Scientist: The target is a TfoX family protein from Alphaproteobacteria, possibly just one domain: MRRSQDFFEIDLATARKPDFVDFLEAEFNRLVKVETLRFFGGWQFRAAGKQFAILMRDVLYFIADPAMRAELEAAGSQPFSYHKDGRLVVVGRYFSAPDDVMDDIDKLHHWTARAINIS

The starting antibody Fv is: VH: EVQLVQSGAEVKKPGDSLKISCKGSGYTFEDYMIGWVRQKPGKGLEWMGIISTLFGLERYSPSSLGQVSISVDKSISTAYLQWSSLKASDTAMYYCARIEERESDGGSSLVFEYWGQGTLVTVSS VL: QSVLTQPPSVSAAPGQKVTISCSGSNSNIGSQGVSWYQQLPETAPKLLIYENNKRPSGIPDRFSGSKSGTSATLGITGLQTGDEADYYCGTLDDSLNIYVFGTGTKVTVL

Predicted starting complex, target first:
Amino acid sequence: MRRSQDFFEIDLATARKPDFVDFLEAEFNRLVKVETLRFFGGWQFRAAGKQFAILMRDVLYFIADPAMRAELEAAGSQPFSYHKDGRLVVVGRYFSAPDDVMDDIDKLHHWTARAINIS
Amino acid sequence: EVQLVQSGAEVKKPGDSLKISCKGSGYTFEDYMIGWVRQKPGKGLEWMGIISTLFGLERYSPSSLGQVSISVDKSISTAYLQWSSLKASDTAMYYCARIEERESDGGSSLVFEYWGQGTLVTVSS
Amino acid sequence: QSVLTQPPSVSAAPGQKVTISCSGSNSNIGSQGVSWYQQLPETAPKLLIYENNKRPSGIPDRFSGSKSGTSATLGITGLQTGDEADYYCGTLDDSLNIYVFGTGTKVTVL
Repeated sequence: MRRSQDFFEIDLATARKPDFVDFLEAEFNRLVKVETLRFFGGWQFRAAGKQFAILMRDVLYFIADPAMRAELEAAGSQPFSYHKDGRLVVVGRYFSAPDDVMDDIDKLHHWTARAINIS
Repeated sequence: EVQLVQSGAEVKKPGDSLKISCKGSGYTFEDYMIGWVRQKPGKGLEWMGIISTLFGLERYSPSSLGQVSISVDKSISTAYLQWSSLKASDTAMYYCARIEERESDGGSSLVFEYWGQGTLVTVSS
Repeated sequence: QSVLTQPPSVSAAPGQKVTISCSGSNSNIGSQGVSWYQQLPETAPKLLIYENNKRPSGIPDRFSGSKSGTSATLGITGLQTGDEADYYCGTLDDSLNIYVFGTGTKVTVL
């Protein structure tokens, strides 16, 4: 059975920090000073005390206002969602990074700067 | 100027229902967990449970499981603690606290940094 | 163990040092970060120490924390009458997936 951090049970005990989190932290720090913290079974990233991104189940999401959301949707991004009691719950302030950010660091930095500016 | 403001004191009878509240301000409510802690007269602090404010997922202490419900209303930055049927043994001070999850020496640490003022609940016949 | 045991009380004269122990197990203090809270009479608790030995802004350095094995210690030097309070340790328990407060210690200034 998988631990609660994946779906419906809070896992209060720590999980080891993944190498991917270290990578994202390093790339984000090229732009501004970033704090990396745990976040409900995943990870969050803050700049100047304001959250701009989360990593949940190995997917990077940016905080997006309505204008940024429209651009992300056009790029194929999806809102953060999970299932609870057989229903899909959507958390629309978080949108997935476009698929190509992992192949193009300049694109990763572009969207990161956009999300930081919103916060 | 982080603040947690709790609802006022309650005087109840056994069998009554009750819902008390904890309103957060001065921060992004969905970024932090909220925990509930009780303190019976003359006794120590007892952790009751915690809720993920973003997902509405809760975890209870063994003594609180099935006895009380923790919930949130994100639209008004408010957490709740609710009983369907109070007992005299529920007489206590109830605190809410904002919780930040941190790492410490390869393990986890929950930090109850900001506390509400407390809600005194008195249950007597 | 799922209980964090503290001495019920400690006392000392003004200016002296007191230490407060918090005894746990491998599933809590031995593997997880420890916090300490001060509760002055008739007030809400206040964070005093987090991550074993760190002080939040505004907490003077005469308050210190440490841990060794499955035991944590809060130290208070230069004891003042304003330090009369109840003190609680707290940490996660990995085996039960819960948070636990210690039994509490009353500090009395003689």

Where is the site?

Colleague: It spans helical residues such as S4, F7 and F8, loop residues including L12, K17, F39, F40, F80 and R93, and strand residues including E35, L37, R38, W43, R46 and Y82. Target residues have no prefix, while H: and L: mark the antibody's heavy and light chains, each numbered sequentially. Every structure and outcome here is computed, not measured. Each design is built on the best so far, the incumbent, and compared with it.

Scientist: The first design pairs H:E103Y in CDR-H3 with L:L92F in CDR-L3. What do the original residues touch?

Colleague: That is unknown, since the starting antibody has no reliable placement. With the pair, computed binding goes up, making this the incumbent. H:Y103 lies against A15, R16, K17, R38 and W43 and hydrogen-bonds to the backbone of A15 and K17, while L:F92 meets L12. The rings plausibly add useful surface, but their effects can't be separated.

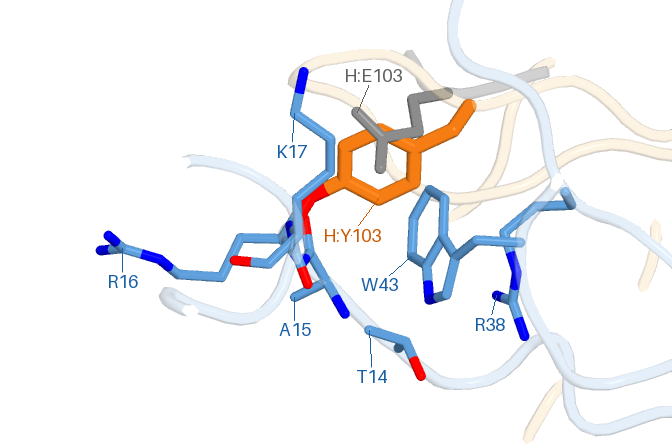
H:E103Y is shown near A15, R16, K17, R38 and W43, with the old side chain gray, the new one orange and target residues blue. Dashes in these pictures mark polar contacts in a single prediction; some don't hold up in repeat predictions, and the text doesn't count them.

Scientist: What about H:R102D, next door?

Colleague: The arginine only grazes R38, yet the mutation is predicted to diminish binding sharply, and the model can no longer place the antibody. So light a contact doesn't explain that, though the charge reversal may matter.

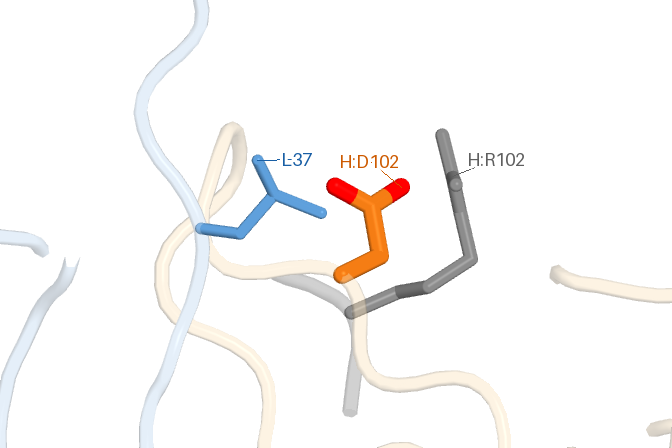
H:R102D is overlaid on the earlier design's pose, beside L37.

Scientist: And H:E58Y in CDR-H2 together with H:E101I in CDR-H3?

Colleague: H:E58 has no consistent partner, while H:E101 rests against R38 and F39 and hydrogen-bonds to the F40 backbone. Computed binding goes far down, with no dependable pose. Isoleucine's side chain cannot make that hydrogen bond, a possible cause, but H:E58Y could contribute too.

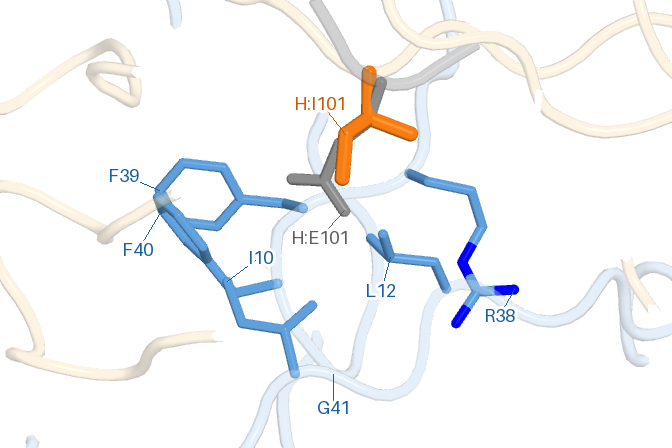
H:E101I is shown with R38, F39, F40 and G41.

Scientist: How does H:D31E in CDR-H1 fare with L:D94S?

Colleague: H:D31 brushes F39, F40, Q44, Q51 and R93, and L:D94 sits against A13. The pair is expected to help, and the incumbent takes both. H:E31 contacts Q51 and forms a salt bridge with R93, which H:E30 now touches too, while L:S94 skims T14. Glutamate's extra reach may be useful, although neither mutation is tested alone.

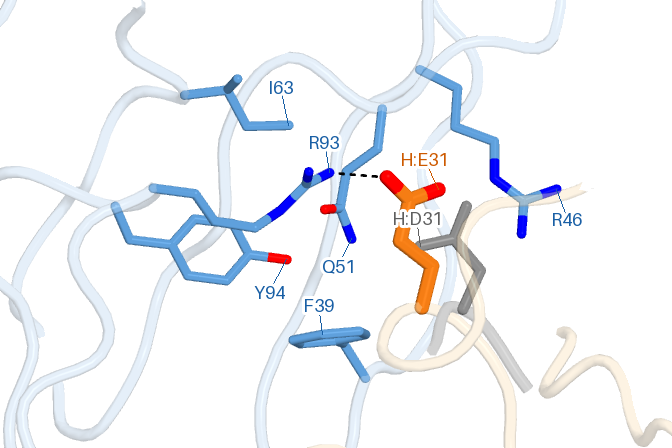
H:D31E is shown among F39, R46, Q51 and R93.

Scientist: What does H:G106K do in CDR-H3?

Colleague: The glycine makes faint contact with T14. Lysine is expected to hurt, so glycine stays. The new side chain finds no lasting partner, and perhaps the loop needs glycine's flexibility.

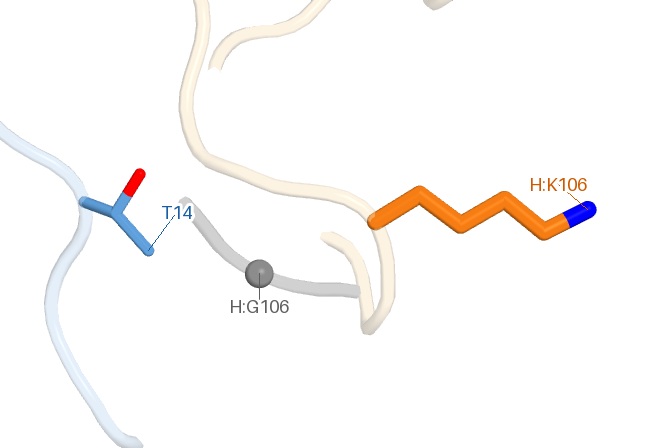
H:G106K is shown near T14.

Scientist: Suppose H:Y103E and L:F92L restore those two original residues?

Colleague: In the incumbent, the tyrosine touches K17, R38 and W43, and the phenylalanine L12 and A13. Computed binding stays about level, so the incumbent stands. H:E103 keeps W43 and L:L92 keeps L12. H:I50 and L:N97 gain contacts with L12, while H:E30 loses R93 and H:L54 loses Y94. These shifts may offset each other, and the two rings appear dispensable in this background.

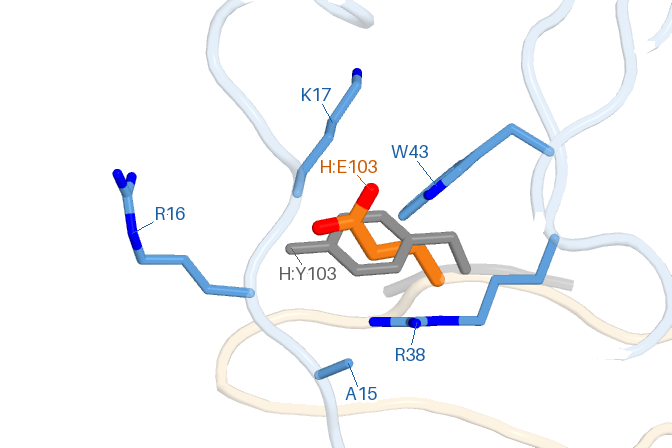
H:Y103E is shown with K17, R38 and W43.

Scientist: How about H:F55V in CDR-H2 with H:S108D in CDR-H3?

Colleague: H:F55 nestles among F40, M56, F80 and Y82, and H:S108 hydrogen-bonds to R38. Together they are predicted to diminish binding severely, leaving the pose uncertain. Valine is probably too small for that hydrophobic cluster, but the aspartate's share is unknown.

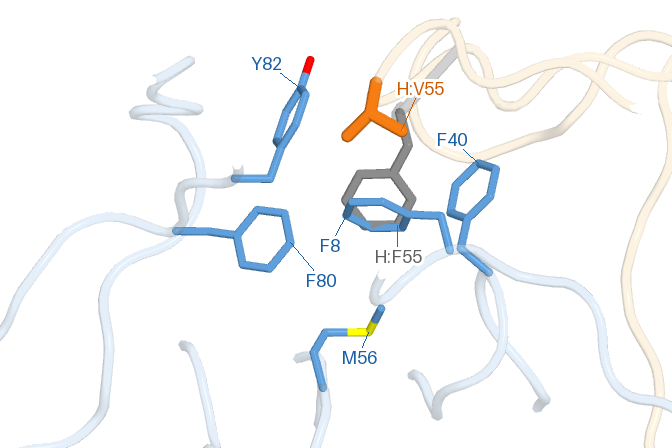
H:F55V is shown among F8, F40, M56, F80 and Y82.

Scientist: And the conservative pair H:E30Q and H:E101D?

Colleague: H:E30 makes a salt bridge with R93, and H:E101 touches R38 and bonds to the F40 backbone. Computed binding goes down. H:Q30 only skims F39, F40 and R93. H:D101 still touches R38 and bonds to it backbone to backbone, but lacks the F40 bond. H:E31 gains a salt bridge with R46 as H:E100 loses one, and H:Y103 and H:S108 let go of R38. Either the lost charge or the shortened side chain could be responsible.

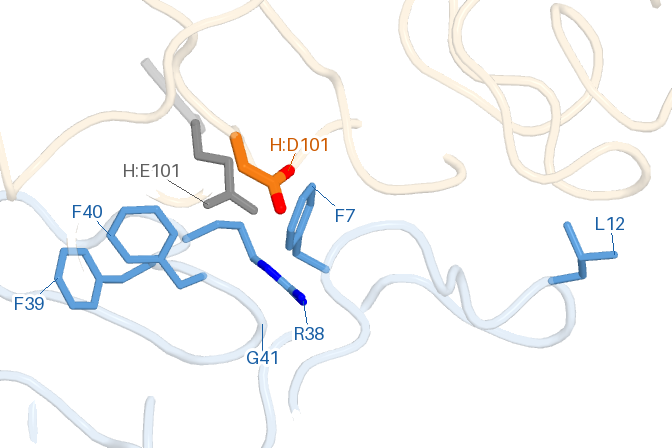
H:E101D is shown with R38, F39 and F40.

Scientist: What happens with a larger ring, L:F92W?

Colleague: The phenylalanine touches L12 and A13. Predicted binding hardly moves, and phenylalanine stays. Tryptophan contacts just L12, as leucine does, suggesting that this spot accepts hydrophobic residues of various sizes.

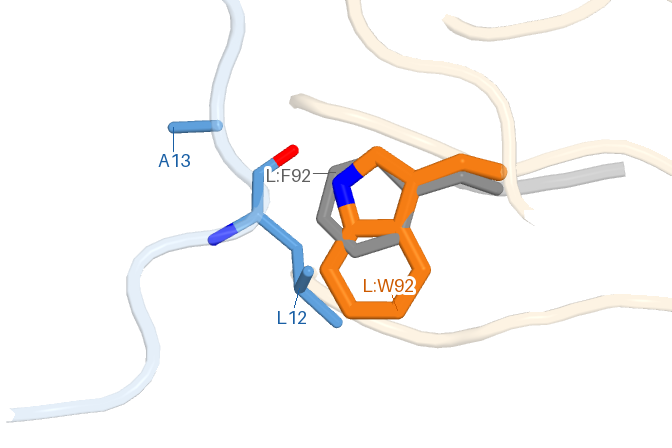
L:F92W is shown beside L12 and A13.

Scientist: What of H:E101R with H:R102L?

Colleague: H:E101 has its R38 contact and F40 bond, and in this incumbent H:R102 forms a salt bridge with E35 and leans on L37. The pair is expected to hurt badly, and no trustworthy pose emerges. It puts a positive charge near R38 and removes the one facing E35, and either might be costly. The E35 pairing could also explain the earlier result with H:R102D.

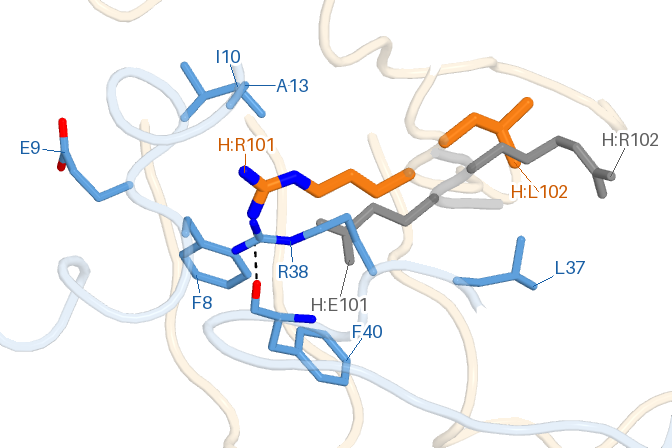
H:E101R and H:R102L are shown with L37, R38 and F40.

Scientist: And H:L110Y, further along that loop?

Colleague: The leucine rests on L12. Computed binding is essentially unchanged, so the mutation isn't kept. Tyrosine makes no regular contact, and the H:L54 contact with Y94 disappears, as do the hydrogen bonds from H:E101 to F40 and H:S108 to R38. Apparently none is essential, which weakens the F40 bond as an explanation for the earlier results at H:E101.

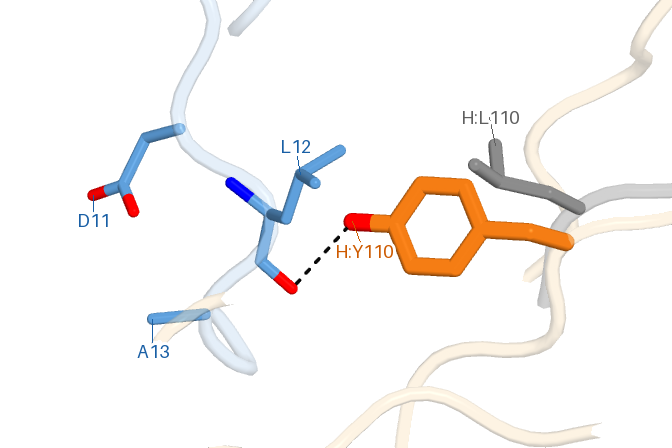
H:L110Y is shown near D11, L12 and A13.

Scientist: What does H:E100L do?

Colleague: This glutamate touches L37 and makes a salt bridge with R46. Leucine is predicted to boost binding and joins the incumbent. It keeps L37 but gives up the bridge, while H:L54 loses Y94, and H:Y103 and H:S108 lose R38. Those losses don't explain a gain. Possibly leucine suits L37 better and costs less to remove from water.

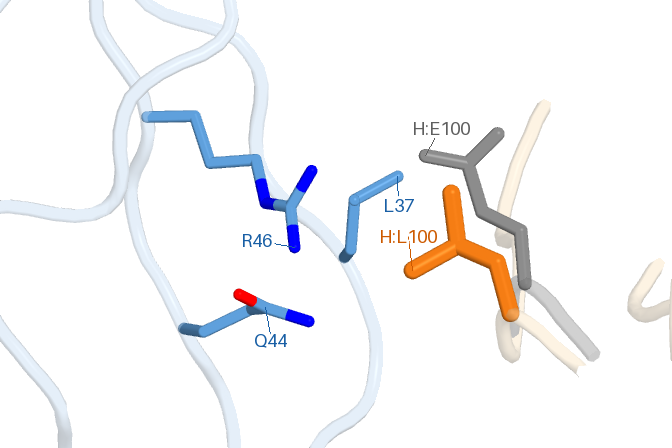
H:E100L is shown with L37, Q44 and R46.

Scientist: And shortening an acid, with H:E30D?

Colleague: Here H:E30 lies against R93 without a salt bridge. Computed binding goes up, so this becomes the incumbent. H:D30 does form the bridge. Since glutamate manages it only in some predictions, the shorter side chain may hold the charge in place more consistently.

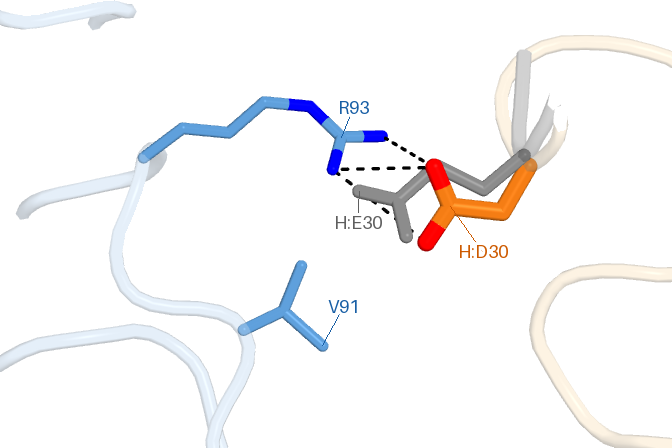
H:E30D is shown beside V91 and R93.

Scientist: What if H:S108D comes with H:F55Y?

Colleague: H:S108 now just brushes T14. H:F55 contacts S4, F7, F40, M56, F80 and Y82, and its backbone hydrogen-bonds to K84. The combination is expected to hurt and is dropped. H:D108 gains a salt bridge with R38. H:Y55 keeps most contacts and adds F8, but loses S4 and M56. Its hydroxyl may fit poorly in that greasy pocket, though the aspartate can't be cleared.

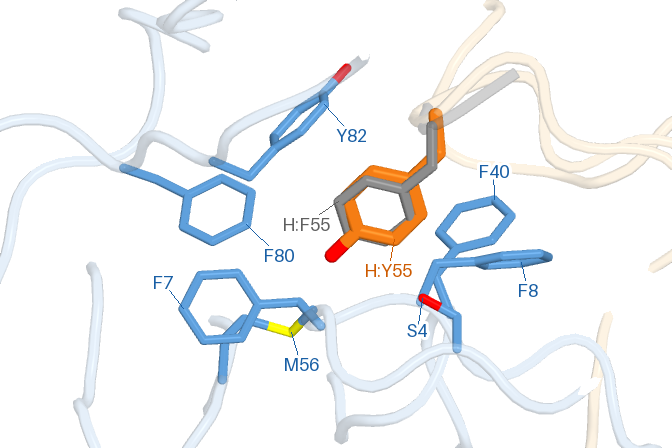
H:F55Y is shown among S4, F7, F8, F40, M56, F80 and Y82.

Scientist: How does H:Y103R fare?

Colleague: The tyrosine lies against K17, R38 and W43. Arginine is predicted to diminish binding. It keeps K17 and W43 and bonds to the A15 backbone, but loses R38, and H:F55 loses S4. Positive charge probably sits poorly near R16, K17 and R38, which would fit both tyrosine and glutamate being tolerated.

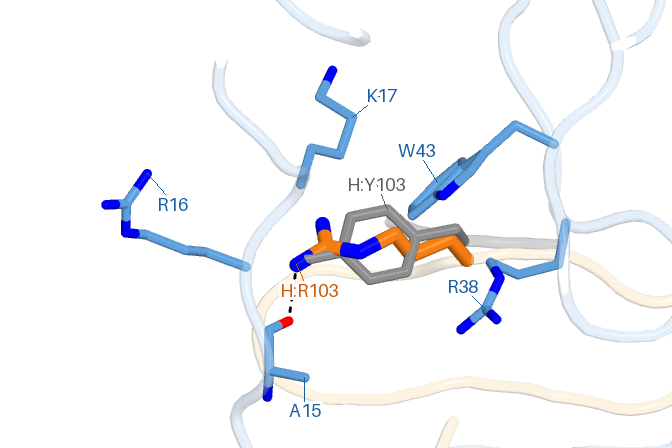
H:Y103R is shown with A15, R16, K17, R38 and W43.

Scientist: And H:F55M on its own?

Colleague: The phenylalanine occupies that same pocket, from S4 and F7 across to F80 and Y82. With methionine, computed binding goes down. It retains only F80 and Y82, and H:L57 loses Q5. A flat, nonpolar ring seems to fill this space best, consistent with the valine and tyrosine designs.

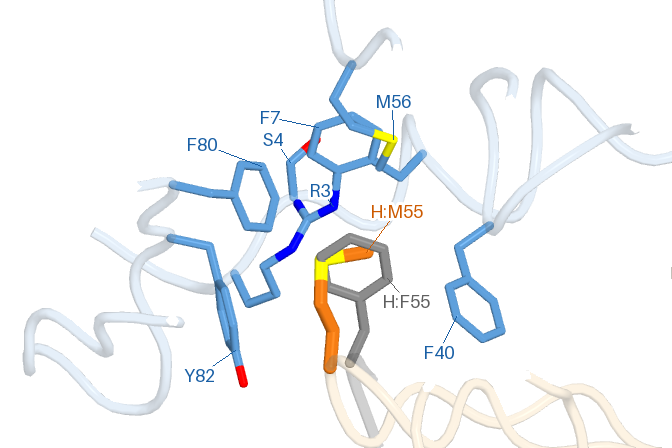
H:F55M is shown among S4, F7, F40, M56, F80 and Y82.

Scientist: Which design comes out best overall?

Colleague: The one carrying H:E30D, H:D31E, H:E100L, H:E103Y, L:L92F and L:D94S. Its predicted binding is far above the starting antibody's, and its interface is modelled with confidence. Its sequence is: VH: EVQLVQSGAEVKKPGDSLKISCKGSGYTFDEYMIGWVRQKPGKGLEWMGIISTLFGLERYSPSSLGQVSISVDKSISTAYLQWSSLKASDTAMYYCARILERYSDGGSSLVFEYWGQGTLVTVSS VL: QSVLTQPPSVSAAPGQKVTISCSGSNSNIGSQGVSWYQQLPETAPKLLIYENNKRPSGIPDRFSGSKSGTSATLGITGLQTGDEADYYCGTFDSSLNIYVFGTGTKVTVL

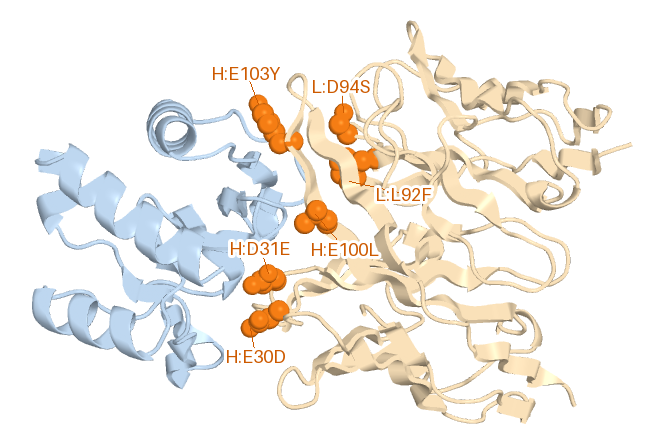
The whole final complex shows the target in pale blue and the binder in pale orange, with side chains that differ from the start as orange spheres.

Scientist: So what does this target want from a binder?

Colleague: The predictions favor a hydrophobic core with matched charges around it. H:F55 fills the pocket formed by F7, F40, M56, F80 and Y82. H:M33, H:I50, H:S52, H:L54 and H:L57 cover the neighboring surface around F8 and F40, though their roles are untested. Around that core, the predictions favor aspartate at H:30 facing R93, leucine at H:100 against L37, glutamate at H:101 by R38, and arginine at H:102 facing E35. The evidence for H:E101, like that for H:E31, comes only from paired mutations.

Tyrosine suits H:103 without being essential, and L:92 accepts several hydrophobic side chains against L12. The predictions argue against replacing H:F55, reversing the charge at H:102, or adding positive charge at H:103 or H:106. A salt bridge alone is no guarantee, since computed binding goes up when H:100 trades one for a plain hydrophobic side chain.